# Fitting a helical minibinder to a bacterial glutathione peroxidase

The surface that this binder covers on a bacterial glutathione peroxidase is made of several loops and the helical segments beside them. It presents a tryptophan, a leucine and several prolines for packing, along with exposed backbone and a number of acidic side chains.

Target sequence: MSDSESPVVLTGTMNRLNGSPQDLGEFLGNVTLVVNTASKCGLTPQFEGLQAIYSQKKEEGFTVLGFPANDFMEQEPGSTDEIAEFCQINYGVEFPMFEKTTVVGEEANPLFASLADLSEQPEWNFAKYLIDRDGRLVAKFPAPMNPDDEELVTAIEEALSA

Starting binder, 82 residues: MLSKKEERFFRIYSKYSIKDRKQKIEEILLEIKEAKEVLERIEKNLGTAQAKKKARYFKELIAYLKASIKMLRAMLKAKIEQ

A model of the two together, with the target as the first chain:
């Protein structure tokens, strides 16, 4: 009898910023916040909040996965090295960051294609998708919502306690 | 005097050079223009709860971006340097 639960979205392999292949299944067991990012976006101050919540909750089994994307206004034009430098130097980002990818439309990578099918595609840079420990989508949160927003933090804490 | 959002913008953008602050302003102005165009299209078709929710999110996005511009311009006027 097949499982009637939502599909697992943390599947397949994607490359980290340093080019190393990463099996997304290795994040199973964590509560995961998936975020499409851009370094030339006016929402880049959110990197600070993302790093803060990652640092605060990492030991509880929480992670953030950052997916640089050029889809919105071409705001991630830089090379992999430039993206890594921006994130590390300006915000001290320690959570996993991935190579630039497409996150909307028919050419969206498999992860974001699955997220769009289950909910909706990103509306702008810094859309946020909360994934439970079994790798299943819990909720999408809008781009302008800061990572320290009570609604988002509460959802993360509930997923961690489940 | 600064709100928590303004304090965050100040902390973040104080690490930028004057050149990078000017470049960021230019980028954000274009972003506001695009976000306003998207909002205008959504507001012409407010037939669903989803469309109304999306319009609210774009209004919040535009407000966020305008607050960033205000802080960056104030820092340039005050000649705050990294």
């Amino acid at each position: 009898m097949s499982d009637s639960e939502s599909p697992v979205v943390l599947t397949g392999t994607m490359n980290r910023l340093n080019g190393s292949p990463q099996d997304l299944g290795e994040f199973l067991g964590n509560v995961t916040l998936v975020v499409n990012t851009a370094s030339k976006c006016g929402l880049t101050p959110q990197f600070e909040g993302l790093q803060a919540i990652y640092s605060q909750k990492k030991e509880e089994g929480f992670t953030v996965l950052g997916f640089p994307a050029n889809d919105f206004m071409e705001q991630e034009p830089g090379s992999t090295d430039e993206i890594a430098e921006f994130c590390q130097i300006n915000y001290g980002v320690e959570f996993p960051m991935f190579e630039k990818t497409t996150v909307v439309g028919e050419e969206a990578n498999p992860l974001f294609a699955s997220l769009a099918d289950l909910s909706e595609q990103p509306e702008w840079n810094f859309a946020k998708y909360l994934i439970d420990r079994d790798g299943r989508l819990v909720a999408k949160f809008p781009a302008p919502m800061n990572p320290d927003d009570e609604e988002l933090v509460t959802a993360i804490e509930e997923a961690l306690s489940a | 005097m600064l709100s928590k959002k303004e304090e965050r913008f100040f902390r973040i953008y104080s690490k930028y050079s004057i050149k990078d602050r000017k470049q960021k302003i230019e980028e954000i102005l274009l972003e506001i223009k695009e976000a306003k165009e998207v909002l205008e299209r959504i507001e012409k078709n407010l037939g669903t709860a989803q469309a109304k929710k999306k319009a609210r999110y774009f209004k919040e996005l535009i407000a966020y971006l305008k607050a960033s511009i205000k802080m960056l311009r104030a820092m340039l006027k005050a000649k705050i340097e990294q």

All structures and outcomes here are computed predictions, untested by experiment.

In the starting model, binder helix 1 lies against target Pro45 and Glu48, helix 2 meets target Gly42, Met73 and Trp124, and helix 3 spans target Glu120, Trp124, Pro144 and Leu43. Each round makes substitutions in the running best, initially the starting design. Residues belong to the binder unless marked as the target's.

## Round 1: F58L

Phe58, on helix 3, rests against target Glu123 and Trp124. From what the model says, F58L likely diminishes binding, and the starting design stays. Leu58 only grazes target Trp124, which suggests that the smaller side chain cannot cover the surface reached by the ring.

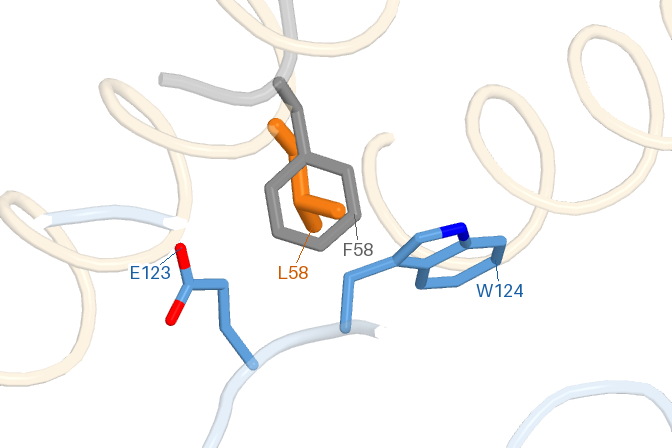
F58L beside target Glu123 and Trp124, with the old side chain in gray, the new one in orange and target residues in blue. In every panel, a dashed line is a polar contact in that particular model; the discussion ignores those that don't recur across predictions.

## Round 2: A35T

Ala35, on helix 2, lies just within reach of target Trp124. The binder bearing A35T is predicted to underperform the running best by a wide margin, so alanine stays. Thr35 makes the same marginal contact, but the binder shifts, losing helix 1 contacts with target Pro45, Glu48 and Asp148 while gaining others elsewhere. A β-branched side chain may not fit here in the original arrangement.

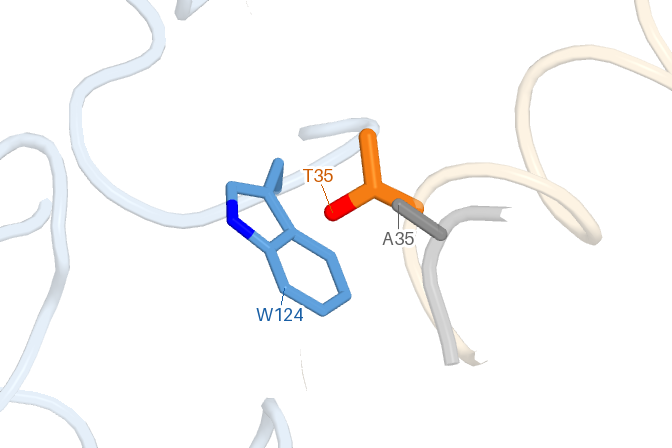
A35T beside target Trp124.

## Round 3: I12V and Y57E

Ile12, on helix 1, sits against target Pro45, Glu48 and Tyr91, while Tyr57, on helix 3, leans on target Pro142. The I12V/Y57E variant is predicted to bind the target better, and it becomes the running best.

Both new residues keep those partners. Glu57 comes close to the like charges of target Glu120 and Glu123, while Lys54 gains a salt bridge to target Glu120 but also approaches target Lys140. These mixed changes do not clearly explain the gain, and neither substitution can be credited alone.

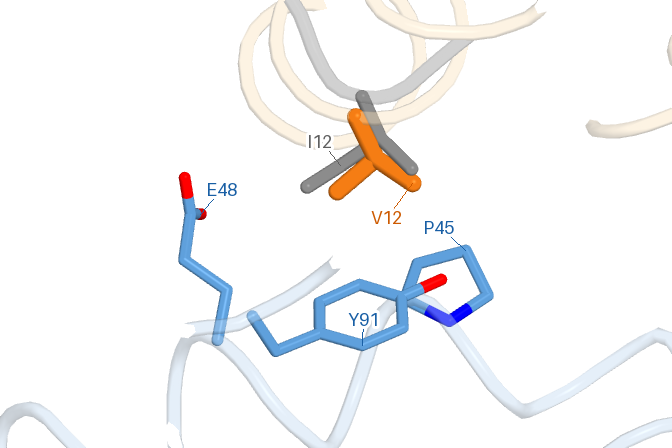
I12V among target Pro45, Glu48 and Tyr91.

## Round 4: K5Q

Lys5, early in helix 1, brushes target Asn146. Against the running best, K5Q is predicted to make a better binder, and it is carried forward. Gln5 forms a hydrogen bond with target Asn146. Arg8 also settles against that residue, giving up target Pro45 and Glu48. Amides can both donate and accept hydrogen bonds, so the new pairing plausibly contributes.

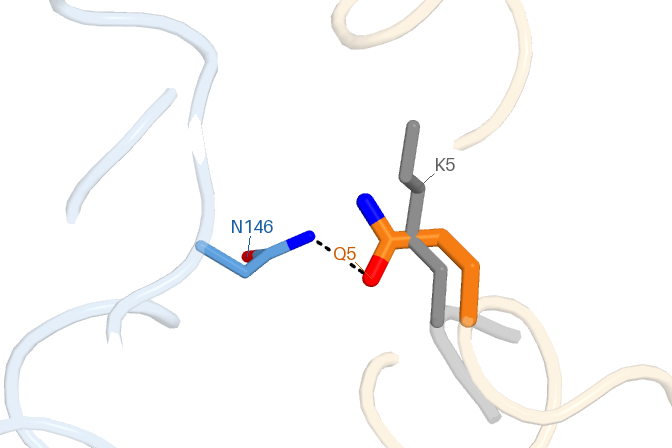
K5Q beside target Asn146.

## Round 5: F9E, V12I and Y64H

On helix 1, Phe9 contacts target Pro45, and Val12 contacts target Pro45, Glu48 and Tyr91. Tyr64, on helix 3, covers target Leu43. Carrying F9E, V12I and Y64H, the binder forms a predicted interaction much weaker than that of the running best, and the set is dropped.

Each new residue retains the old partners, so the contacts explain little, although Glu60 leaves target Pro144. One possible cost is the placement of a carboxylate against the nonpolar ring of target Pro45.

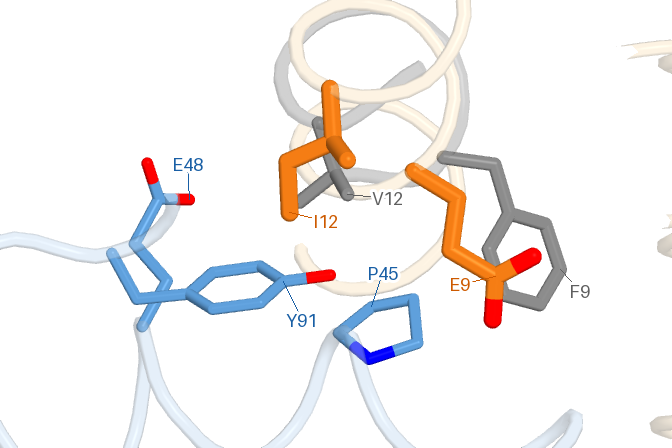
V12I and F9E near target Pro45, Glu48 and Tyr91.

## Round 6: L30H, E31H and L61Q

On helix 2, Leu30 skims target Met73. Its neighbor Glu31 nestles among target Cys41, Met73, Gln75 and Trp124, with hydrogen bonds to the target's Trp124 and Gly42 backbone. Leu61, on helix 3, contacts target Leu43, Trp124 and Pro144. Owing to L30H, E31H and L61Q, the complex is predicted to weaken greatly, and none is kept.

The variant cannot be placed reliably on the target. Disturbing a hydrogen-bonded site and a hydrophobic contact together may remove too much support.

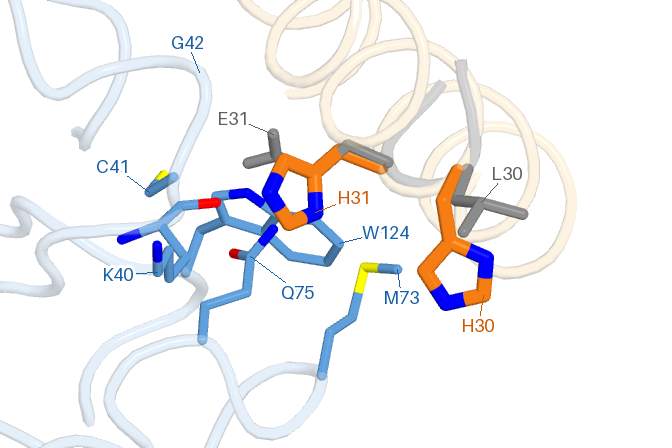
E31H and L30H, laid onto the earlier design's pose, near target Cys41, Gly42, Met73, Gln75 and Trp124.

## Round 7: E31L and K77E

Glu31 hydrogen-bonds to target Gly42 and Trp124, whereas Lys77, late in helix 3, has no lasting contact with the target. From what the model says, E31L with K77E likely diminishes binding sharply, and the pair is discarded. Again no dependable placement emerges. Leucine's side chain cannot form hydrogen bonds, making E31L the likelier cause, though the charge reversal at position 77 may contribute.

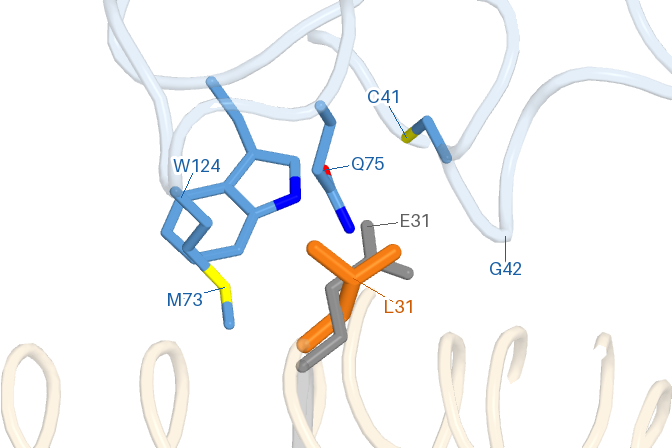
E31L, laid onto the earlier design's pose, near target Cys41, Gly42, Met73, Gln75 and Trp124.

## Round 8: Q50R

Gln50, on helix 3, hydrogen-bonds to target Glu120. The binder bearing Q50R is predicted to perform much like the running best, which remains in place. Despite its opposite charge, Arg50 scarcely reaches target Glu120 and forms no salt bridge. The original hydrogen bond may therefore matter little.

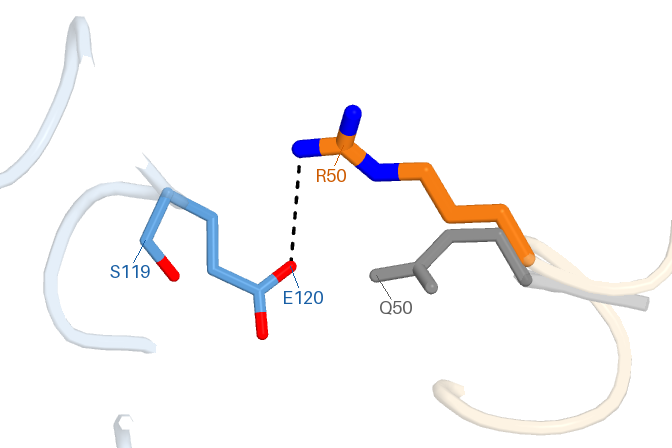
Q50R beside target Ser119 and Glu120.

## Round 9: V12I and K54D

Val12 lies against target Pro45, Glu48 and Tyr91, and Lys54, on helix 3, now has only a glancing contact with target Glu120. The V12I/K54D variant probably binds worse, according to the model, and is set aside. Ile12 keeps the same partners, while Asp54 puts a negative charge near target Glu120. Repulsion is a reasonable explanation, although isoleucine may carry its own cost.

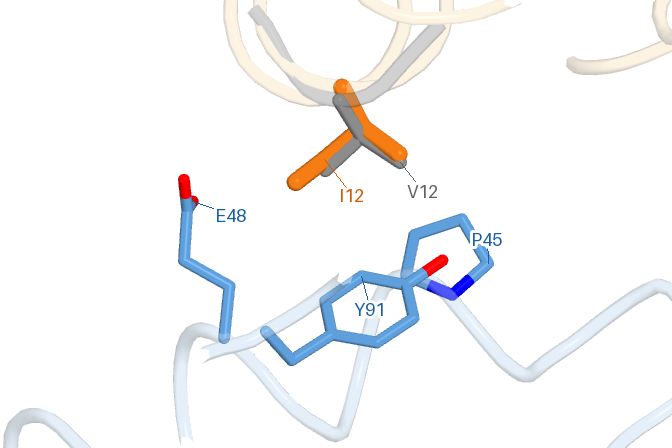
V12I among target Pro45, Glu48 and Tyr91.

## Round 10: R8N, K54R and L61I

Arg8, on helix 1, touches target Asn146 and pairs with target Asp148. Lys54 grazes target Glu120, and Leu61 meets target Leu43, Trp124 and Pro144. Against the running best, R8N, K54R and L61I are predicted to yield a better binder, and all three are carried forward.

Asn8 lies against target Pro45 and hydrogen-bonds to its backbone and to target Glu48. Arg54 forms a salt bridge with target Glu123. Ile61 keeps target Trp124 and Pro144, while Leu65 picks up target Leu43 and Tyr64 gains target Gln46. Together these contacts appear to outweigh the losses, which include the hydrogen bond from Gln5 to target Asn146.

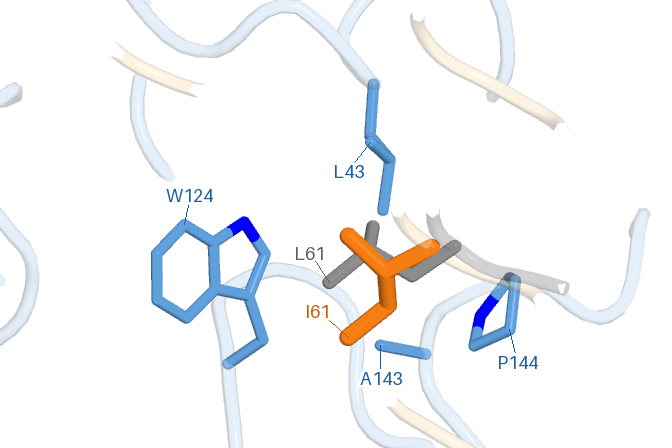
L61I among target Leu43, Trp124, Ala143 and Pro144.

## Round 11: Y64R and L65N

On helix 3, Tyr64 covers target Leu43 and Gln46, and Leu65 covers target Gly42 and Leu43. Carrying Y64R and L65N, the binder forms a computed interaction far weaker than that of the running best, so both are rejected.

Arg64 still touches target Leu43 and adds a hydrogen bond to the backbone of target Pro144, but Asn65 hardly reaches either former partner. New polar contacts apparently cannot replace hydrophobic cover on this patch.

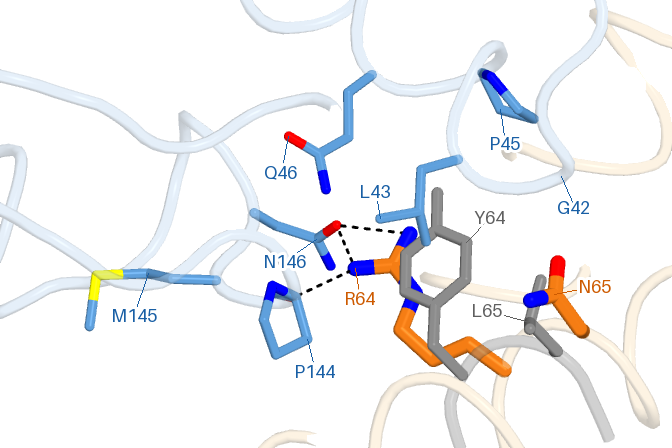
Y64R and L65N near target Gly42, Leu43, Gln46 and Pro144.

## Round 12: E31V and K53R

Glu31 now hydrogen-bonds to the target's Gln75, Trp124 and Gly42 backbone, while Lys53, on helix 3, forms a salt bridge with target Glu120. Owing to E31V and K53R, the modelled complex weakens severely, and the running best stands.

Arg53 preserves the salt bridge, but Val31 only brushes target Lys40, Cys41 and Trp124. The lost hydrogen bonds are the probable cause, consistent with rounds 6 and 7.

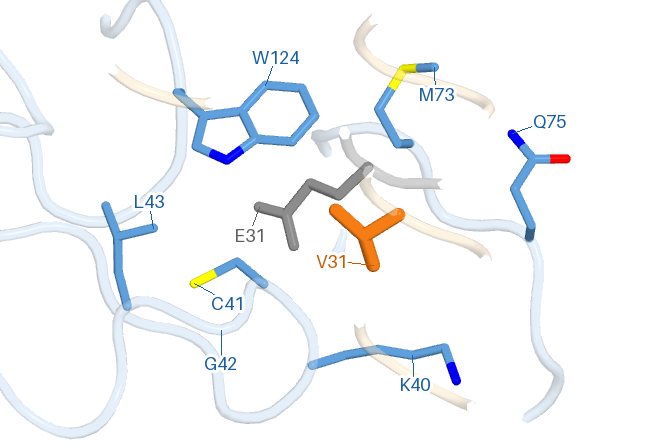
E31V near target Lys40, Cys41, Gly42, Met73, Gln75 and Trp124.

## Round 13: Y13V

Tyr13, on helix 1, rests on target Pro45. From what the model says, Y13V likely diminishes binding greatly, and tyrosine stays. Val13 makes no sustained contact, and Asn8 loses its hold on target Pro45 and Glu48. Aromatic rings pack well against proline, and this one may also position the helix for its other contacts.

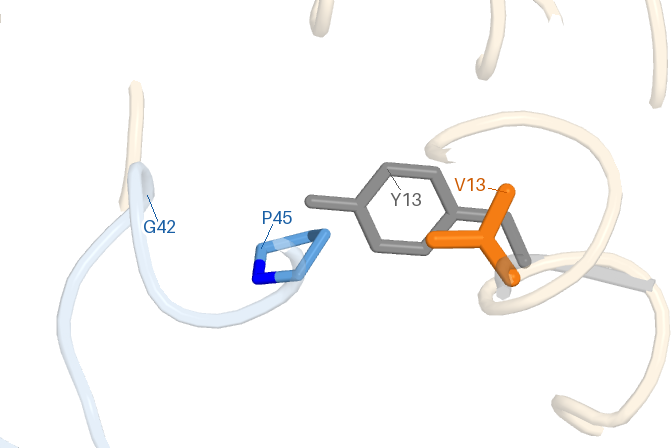
Y13V near target Gly42 and Pro45.

## Round 14: Q5K, N8R and L30E

Gln5 and Leu30 lightly touch target Asn146 and Met73, respectively, while Asn8 hydrogen-bonds to the target's Glu48 and Pro45 backbone. The binder bearing Q5K, N8R and L30E is expected to underperform the running best and is not retained.

Lys5 and Glu30 remain peripheral, and Arg8 forms salt bridges with target Glu48 and Asp148. Exposed salt bridges may be worth less than asparagine's hydrogen bonds, but Q5K also undoes the favorable substitution of round 4.

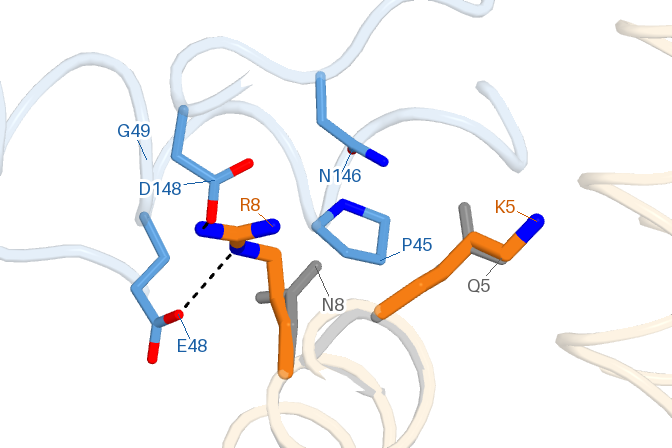
N8R and Q5K near target Pro45, Glu48, Asn146 and Asp148.

## Round 15: R54H and E57M

Arg54 pairs with target Glu123. Glu57 lies against target Glu123, Pro142 and Pro144 and hydrogen-bonds to the backbone of target Ala143. The R54H/E57M variant is predicted to bind the target far worse, and it is dropped.

His54 merely grazes target Glu120, while Met57 keeps the packing without the hydrogen bond. Losing the salt bridge, the backbone bond or both could account for the decline.

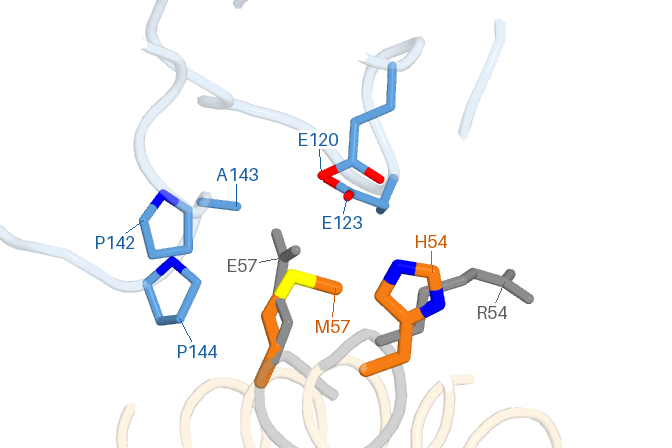
E57M and R54H near target Glu120, Glu123, Pro142, Ala143 and Pro144.

## Round 16: V12I, E57Y and I61L

These substitutions restore starting residues. Val12 currently touches target Pro45 and Tyr91, Glu57 meets target Glu123 and the target loop from Pro142 to Pro144, and Ile61 contacts target Trp124 and Pro144. Against the running best, the set is predicted to leave a much poorer binder, and it is discarded.

Ile12 adds target Glu48 and Leu61 regains target Leu43, but Tyr57 keeps only target Pro142, and Tyr64 leaves target Gln46. As in round 15, the missing hydrogen bond to target Ala143 is a candidate explanation.

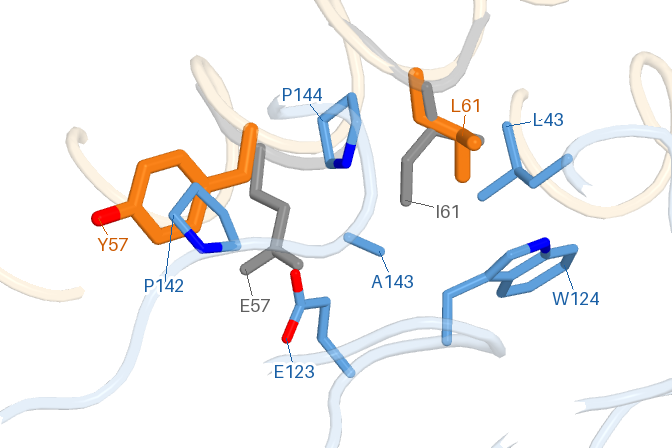
E57Y and I61L near target Leu43, Glu123, Trp124, Pro142, Ala143 and Pro144.

## Round 17: Q5E, F58I and L65M

Gln5 skims target Asn146, Phe58 covers target Glu123 and Trp124, and Leu65 meets target Gly42 and Leu43. Carrying Q5E, F58I and L65M, the binder forms an interaction expected to be far weaker than that of the running best, and none is kept.

Glu5 hydrogen-bonds to target Asn146, but Ile58 scarcely reaches its partners and Met65 loses target Gly42. Round 1 suggests that removing the ring at position 58 causes part of the loss.

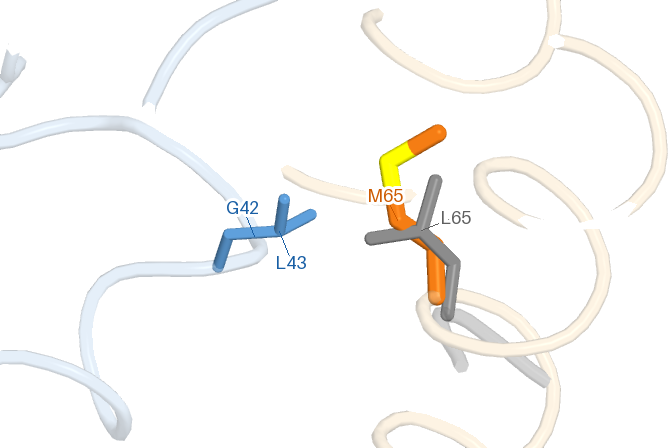
L65M beside target Gly42 and Leu43.

## The final design

The overall best is the design from round 10, carrying K5Q, R8N, I12V, K54R, Y57E and L61I. It is predicted to bind far better than the starting design, and its interface is modelled with confidence.

Final sequence: MLSKQEENFFRVYSKYSIKDRKQKIEEILLEIKEAKEVLERIEKNLGTAQAKKRAREFKEIIAYLKASIKMLRAMLKAKIEQ

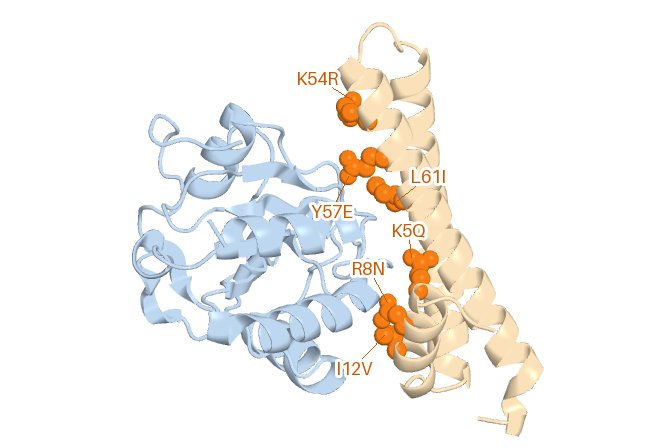
The final complex, with the target in pale blue, the binder in pale orange and side chains that differ from the start as orange spheres.

## What this target wants from a binder

The predictions favor glutamate at position 31, hydrogen-bonded to the target's Gln75, Trp124 and Gly42 backbone. Around it they favor nonpolar packing: Phe58 and Ile61 on target Trp124, Tyr64 and Leu65 on target Leu43, and Phe9, Val12 and Tyr13 on target Pro45. The preferred polar residues are Gln5 near target Asn146, Asn8 at target Pro45 and Glu48, Arg54 opposite target Glu123, and Glu57 at the backbone of target Ala143.

Single substitutions support glutamine at position 5 and argue against smaller aliphatic residues at 13 and 58 or threonine in place of the small Ala35. The remaining preferences rest on combined substitutions and are less certain. With that reservation, the predictions disfavor replacing Glu31 or Glu57, placing an acid at position 54, and putting charged or strongly polar side chains at positions 9, 64 and 65.